# Variants of a minibinder against an SDR family oxidoreductase

This site on an SDR family NAD(P)-dependent oxidoreductase from Actinomycetes posed a mixed chemical problem. A largely nonpolar helix face lay beside a strand whose backbone offered hydrogen bonds, and several arginines clustered where the two joined. A 77-residue minibinder had to accommodate all three features. Every structure and binding outcome described here came from computation, and none was measured.

Target sequence: MEINLLTHAACVQLVTPALTRRGRGRIVAVSSVLTQLGRVDLAAYIAAKSGLEGLVRALARELGPHGVTINCVRAGSIEVPAEQAVVPDHAAMVVRQLDRQCIKRRGLPDDIAAAVGFLAGPDAGFITGQCLTVDGSWCMA

Starting binder sequence: HLSPNIKVKTKRTGKVIKVNILLDLSDAKSQAELQAHLLELKRVIESILAKYPDKDFSVVVEALPKDKFLITVTIRL

The predicted pose of the binder on its target:
């Protein structure tokens, strides 16, 4: 928990002086839908991701006057190639996941990339300090 | 010049340059080693930004398993 949060915070803070000196920039961090949902056996992970979301809000206040935005994307359940080989009863896992979501398909890496790309792009200059959940509305927060 | 804990891959697609920086901290043995790798990361990012002083850019930071981090700097030419 502490190492992951401190290192993520350090990586984010390393870039802030260069961006503030330029007077423009975009920072996007990747969080998890689990910060809103919780899950057994993942307390440290969830705490680290939740702290990251708090850091995003704090730095938005500091960076905004310099023309720099900082946001995060909360990723939902994203299908990766290796999961079929490592998830017991993969078909049943998929059925359960889709039952939880409003959008009845598995999320893909490109779904996250699209949201990150928007927040990192030129048109998102009035959005800062926000956490955007991209999970097919598994969670509505 | 880069330590083996930082790998940089640059790809250009049209007017977009994407620099993927993989920071591997999995074998850091001390706070001093950790700080040295973070300072090297800072120098790499500053060097990239200095090459494109008037271009728009973004930074995406993602934590990966096993104490690795992916930093993606995207420059729009």

At the start, the binder's first helix lay against target Ala10, Leu14 and Val15. Its third strand paired with the backbone of target Arg26, Val28 and Val30, and the connecting loop met target Arg22 and Arg24. Each mutant was made from, and compared with, the best design so far, called the template.

1. In this binder, valine in place of Phe57 and glutamine in place of Ser58 left predicted binding about the same. Val57, in the pairing strand, kept the ring's contact with target Leu19, lost that with Arg22 and gained a backbone hydrogen bond to Arg26. Gln58 still lay against target Arg26 and Ala120 and added a bond to the latter's backbone. The gains may have offset the lost packing.

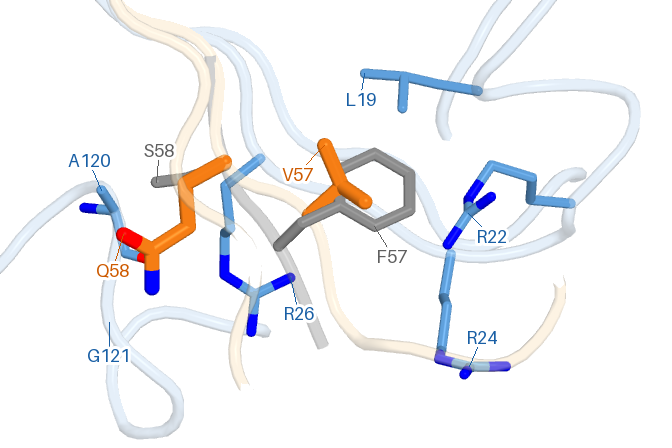
Valine in place of Phe57 and glutamine in place of Ser58 near target Leu19, Arg22, Arg26 and Ala120, with old side chains gray, new ones orange and target residues blue. Only one of the repeated predictions is pictured each time, with dashes for its possible hydrogen bonds; the text goes by what most predictions agree on, which may be fewer bonds.

2. When lysine was put in place of Leu38 and glutamate in place of Leu41, predicted affinity fell. These helix positions still reached target Ala10 and Leu14, respectively, but binder Val61 lost contact with target Val12. Charged groups pay to shed water, and this nonpolar surface probably offered little in return.

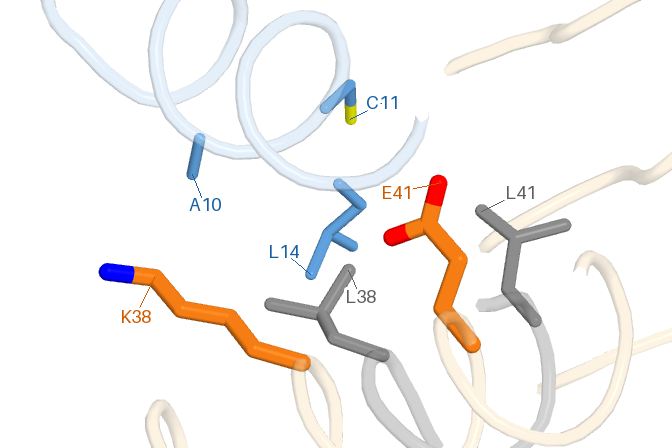
Lysine in place of Leu38 and glutamate in place of Leu41, beside target Ala10, Cys11 and Leu14.

3. With lysine in place of Ser58 and tyrosine in place of Phe69, the mutant was predicted to be a far inferior binder. Ser58 had rested against target Arg26 and Ala120, and Phe69, in the fourth strand, against Thr7 and His8. The mutant could not be placed reliably, so no new contacts explained the result. Repulsion between lysine and target Arg26 was one possibility.

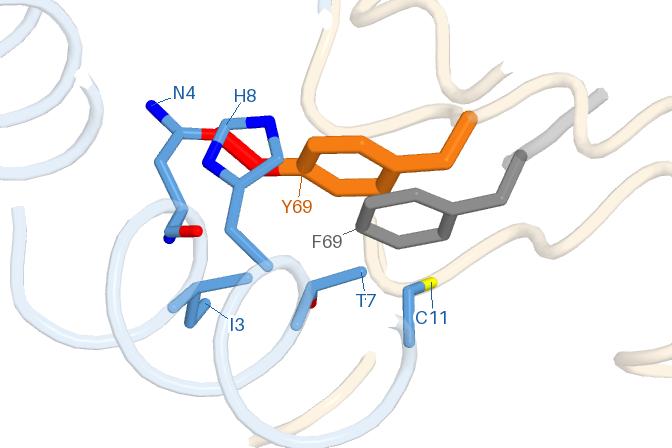
Tyrosine in place of Phe69, with target Thr7, His8 and Cys11.

4. Tryptophan in place of Lys55: modelled binding deteriorated versus the template. This loop position kept its backbone hydrogen bond to target Arg22 and added one to Arg24, so the contacts did not explain the decline. The bulky ring may have suited the loop poorly.

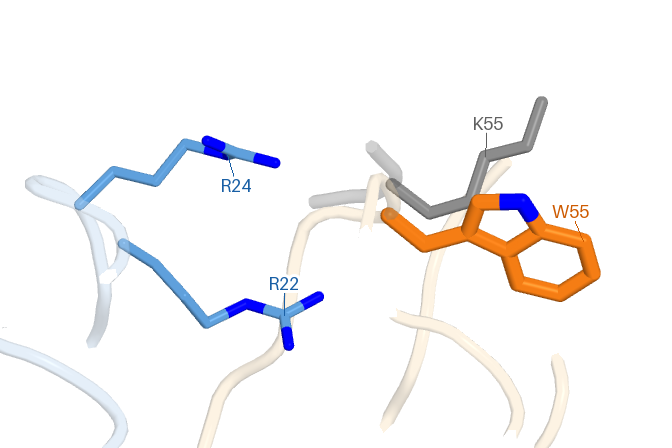
Tryptophan in place of Lys55, near target Arg22 and Arg24.

5. The binder bearing aspartate in place of Glu46 and arginine in place of Lys55 was predicted to perform like the template. The shorter acid on the helix lost a marginal contact with target Arg21. Arg55 preserved both the positive charge and the backbone bond to target Arg22, so little changed chemically.

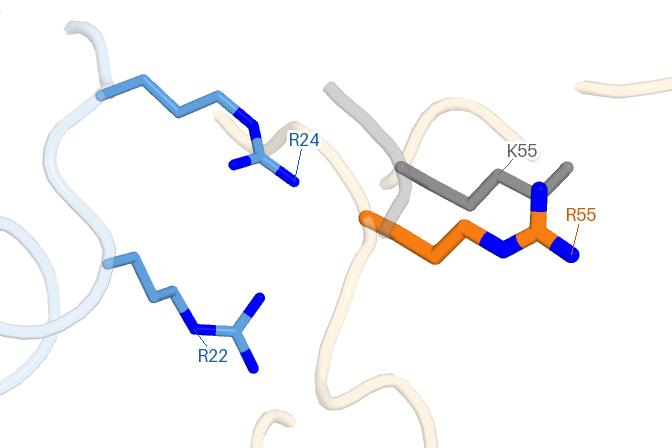
Arginine in place of Lys55, near target Arg22 and Arg24.

6. In this binder, isoleucine in place of Leu38 and histidine in place of Asp67 did not appreciably alter computed binding. Leu38 had sat against target Ala10, whereas isoleucine only grazed Thr7 and Ala10. Loop position 67 brushed target Ile3 either way. Looser packing at 38 seemed tolerable with another aliphatic residue.

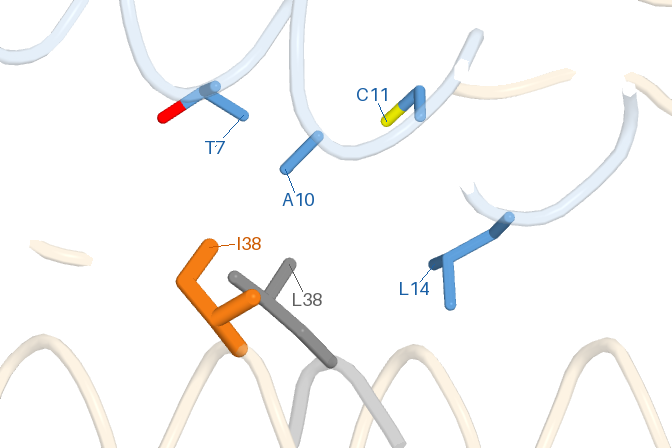
Isoleucine in place of Leu38, with target Thr7, Ala10 and Leu14.

7. When methionine was put in place of Leu49, predicted affinity rose, and this mutant became the template. Leucine at this helix position had made a backbone hydrogen bond to target Arg22; methionine instead nestled against Ala18 and Leu19. Binder Phe57 gave up target Leu19 and gained a backbone bond to Arg26. The longer, flexible side chain may have covered the nonpolar patch while letting the strand pair more fully.

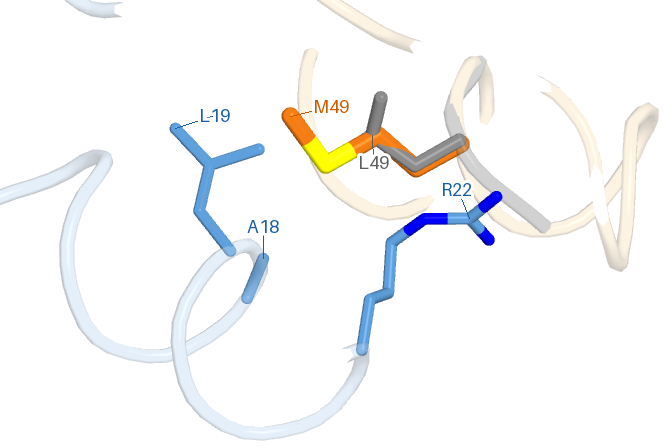
Methionine in place of Leu49, with target Ala18, Leu19 and Arg22.

8. With alanine in place of both Leu34 and Asp54, the mutant was an inferior binder in the prediction. On the helix, Ala34 scarcely reached target Ile3, which leucine had pressed against. In the loop, Ala54 retained the backbone bond to target Arg24. Lost packing, or lost negative charge near the arginines, could have been responsible.

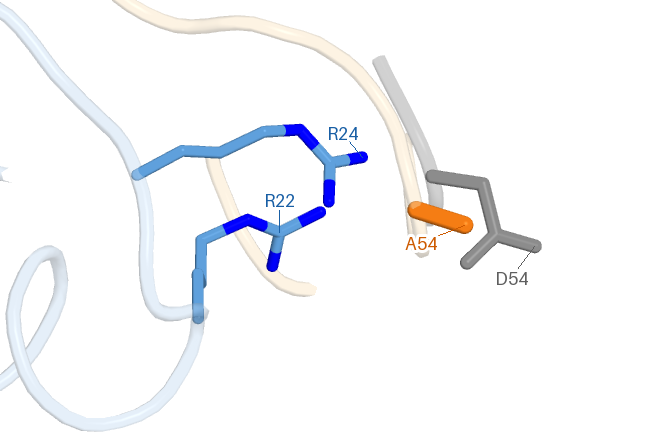
Alanine in place of Asp54, near target Arg22 and Arg24.

9. Valine in place of Leu34 and alanine in place of Lys55: predicted binding improved over the template, and both replacements were carried forward. Val34 only skimmed target Ile3, Ala55 kept the backbone bonds to target Arg22 and Arg24, and binder Met49 lost contact with target Ala18. These contacts did not account for the gain. Removing a positive charge beside the arginines plausibly helped, although neither replacement was tested alone.

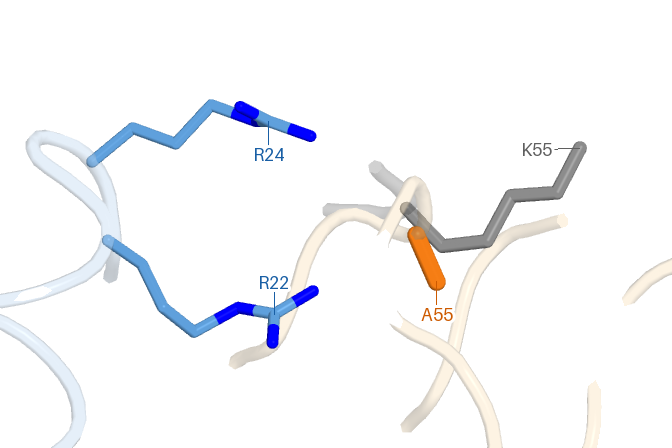
Alanine in place of Lys55, near target Arg22 and Arg24.

10. The binder bearing tyrosine in place of Leu38 and asparagine in place of Val61 was predicted to underperform the template. Position 38 left target Leu14, its partner in this template, for Thr7 and Ala10, hydrogen bonding to Thr7. Asn61 maintained the strand pairing and the contact with target Val12 but exchanged His8 for Cys11. Burying a polar amide or leaving target Leu14 may have outweighed the new bond.

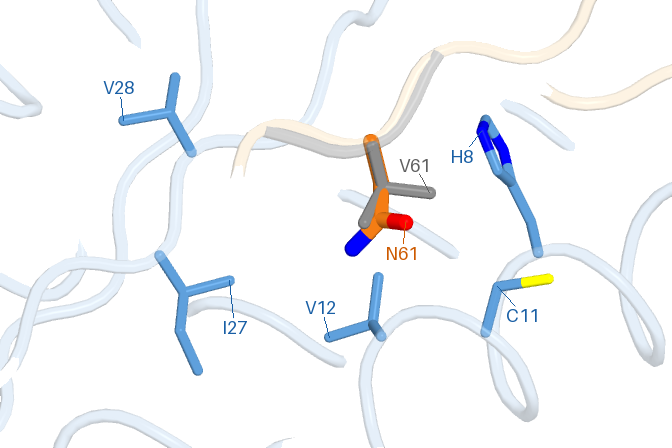
Asparagine in place of Val61, among target His8, Cys11, Val12 and Val28.

11. In this binder, valine in place of Ile45 and glycine in place of Ala63 made little difference to predicted binding. Val45 still joined the helix to target Val15, while Gly63, lacking alanine's methyl group, only brushed target His8 and Lys49. Alanine's packing against that histidine appeared dispensable.

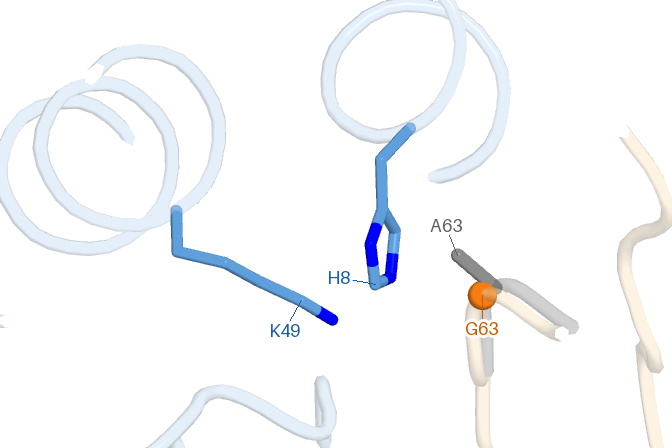
Glycine in place of Ala63, with target His8 and Lys49.

12. When lysine was put in place of Ala55 and proline in place of Ser58, predicted affinity fell sharply. Position 55 lost its bond to target Arg24, and Pro58 drew away from target Arg26 and Ala120. Binder Met49 regained target Ala18, but binder Glu46, Tyr52 and Phe57 lost polar links to target Arg21, Arg22 and Arg26, respectively. Proline lacks a backbone NH and fits strands poorly, making it the likelier main cause, since earlier templates had carried Lys55.

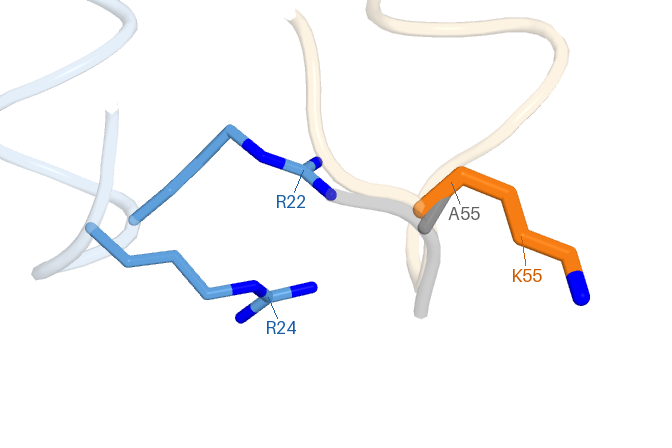
Lysine in place of Ala55, near target Arg22 and Arg24.

13. With glutamate in place of Ser58 and threonine in place of Arg76, the mutant was computed to be a far inferior binder. Glu58 still lay against target Arg26 and Ala120, while Thr76, in the fourth strand, lost faint contacts with target Ala120 and Gly121. Such small changes did not explain so large a drop. Placing an acid near an arginine evidently guaranteed no benefit.

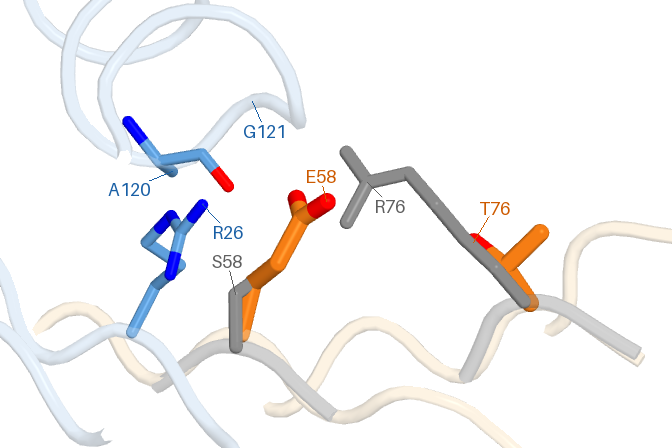
Glutamate in place of Ser58 and threonine in place of Arg76, with target Arg26, Ala120 and Gly121.

14. Asparagine in place of Leu25 and glycine in place of Leu41: modelled binding deteriorated versus the template. Loop position 25 grazed target Thr7 as before, but Gly41 lost target Leu14 altogether, and binder Val61 lost its hold on target His8. Glycine both removes a nonpolar side chain and tends to loosen helices, so it probably mattered more.

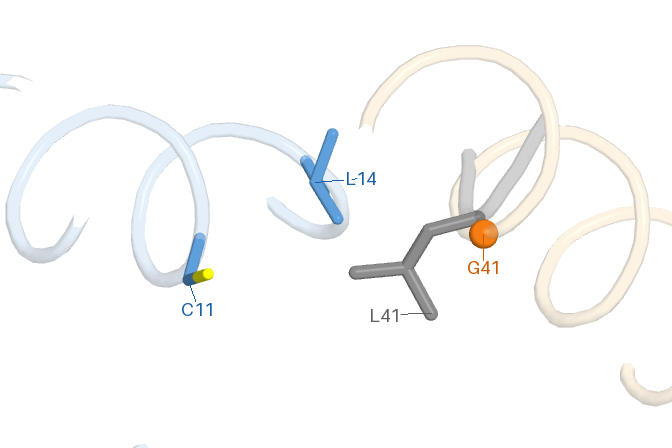
Glycine in place of Leu41, with target Cys11 and Leu14.

15. The binder bearing isoleucine in place of Val61 and threonine in place of Phe69 performed like the template in the prediction. Ile61 kept the strand pairing and target Val12, trading His8 for Cys11. Thr69 gave up target Thr7 but stayed against His8 and Cys11, hydrogen bonding to the histidine. That bond may have offset the losses, which included binder Tyr52's bond to target Arg22.

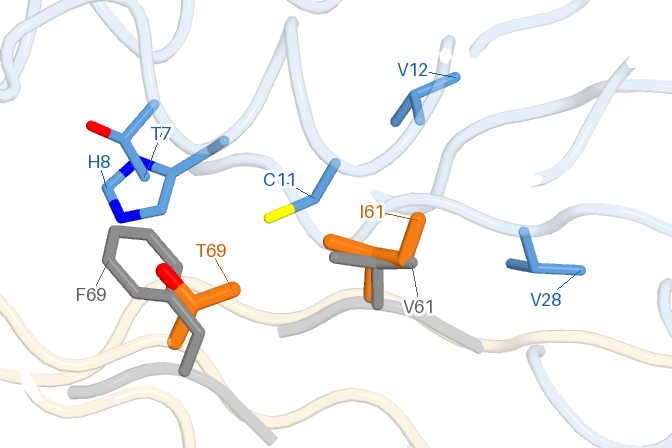
Isoleucine in place of Val61 and threonine in place of Phe69, with target Thr7, His8, Cys11 and Val12.

16. In this binder, aspartate in place of Glu46 and histidine in place of Phe57 reduced predicted binding. In this template Glu46 formed a salt bridge with target Arg21, which the shorter aspartate lost. His57 kept phenylalanine's contacts with target Arg22 and Arg26. Elsewhere, binder Tyr52 and Val61 lost links to target Arg22 and His8, while binder Val60 gained target Val28. Aspartate had been tolerated in mutant 5, but with no bridge to lose, so either it or the more polar ring could have been responsible.

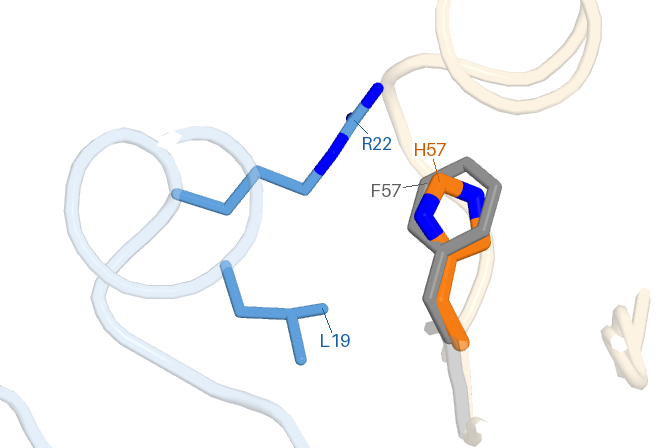
Histidine in place of Phe57, beside target Leu19 and Arg22.

17. When valine was put in place of Ala28 and isoleucine in place of Thr74, predicted affinity rose, and both replacements entered the template. Loop position 28 still only brushed target Ile3. Ile74, in the fourth strand, just reached target Ala120, where threonine had made no lasting contact, and binder Ser58 gained a hydrogen bond to that alanine's backbone. Added nonpolar bulk may have settled the interface edges, though the two contributions could not be separated.

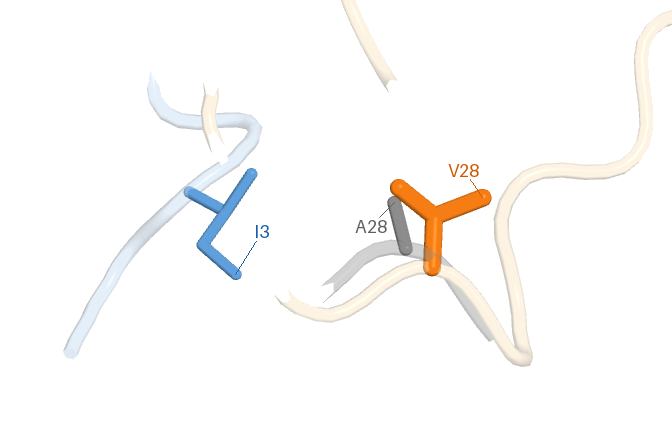
Valine in place of Ala28, near target Ile3.

18. With asparagine in place of Tyr52 and valine in place of Asp54, the mutant was predicted to be a roughly equivalent binder. Asn52 lost the backbone bond to target Arg22, while Val54 kept the one to target Arg24. The charge at 54 therefore seemed unnecessary here, hinting that Ala34 had been the problem in mutant 8.

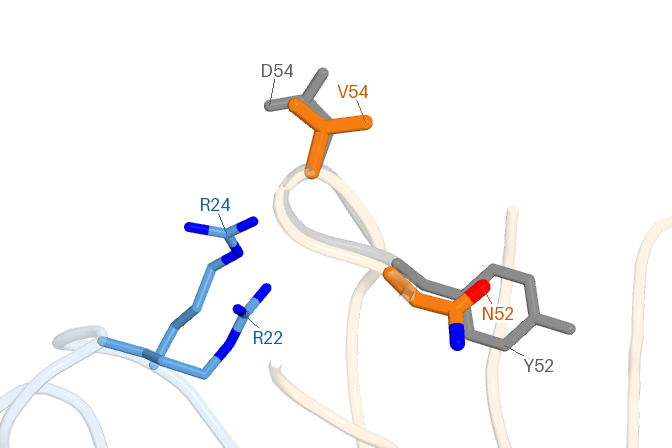
Valine in place of Asp54 and asparagine in place of Tyr52, near target Arg22 and Arg24.

19. Glutamate in place of Gln31 and histidine in place of Tyr52: predicted binding held about steady versus the template. Helix position 31 lost a glancing contact with target Ile3, and His52 only grazed target Arg22. Once again, Tyr52's backbone bond appeared expendable.

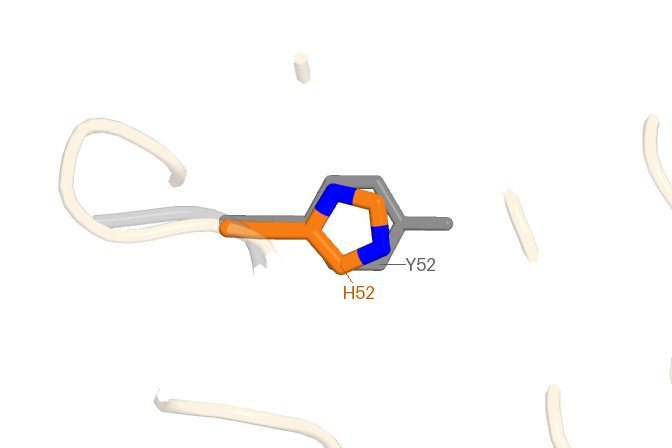
Histidine in place of Tyr52, with no target residue near enough to be drawn.

The best design overall was mutant 17, which was predicted to bind far better than the start, with a confidently modelled interface. It carried five replacements: Val28, Val34, Met49, Ala55 and Ile74.

Final binder sequence: HLSPNIKVKTKRTGKVIKVNILLDLSDVKSQAEVQAHLLELKRVIESIMAKYPDADFSVVVEALPKDKFLITVIIRL

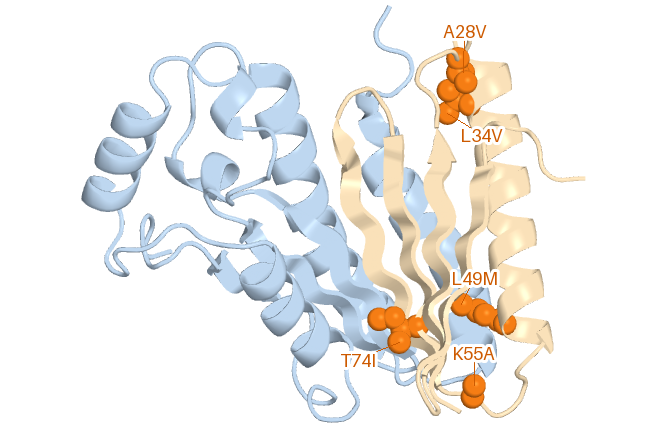
The final complex, with the target pale blue, the binder pale orange and side chains that differ from the start as orange spheres.

Against this target, the predictions favored a binder strand, positions 57 to 61, paired with the backbone of target Arg26, Val28 and Val30. Beside it they favored aliphatic side chains at binder positions 38, 41 and 45, covering target Leu14 and Val15, and methionine at 49, reaching target Leu19. Methionine was the only improvement isolated by a single replacement. Within the binder strand, phenylalanine or valine suited 57, neutral serine or glutamine suited 58, and valine or isoleucine suited 61. The loop held the target's arginines mostly through backbone bonds, along with a salt bridge from binder Asp56, and the best designs had alanine at 55. Branched nonpolar residues at binder positions 28, 34 and 74 also accompanied gains.

The predictions disfavored tryptophan at 55 and, on the less certain evidence of paired replacements, charge or proline at 58, charge at 38 and 41, glycine at 41, and more polar side chains at 57 and 61.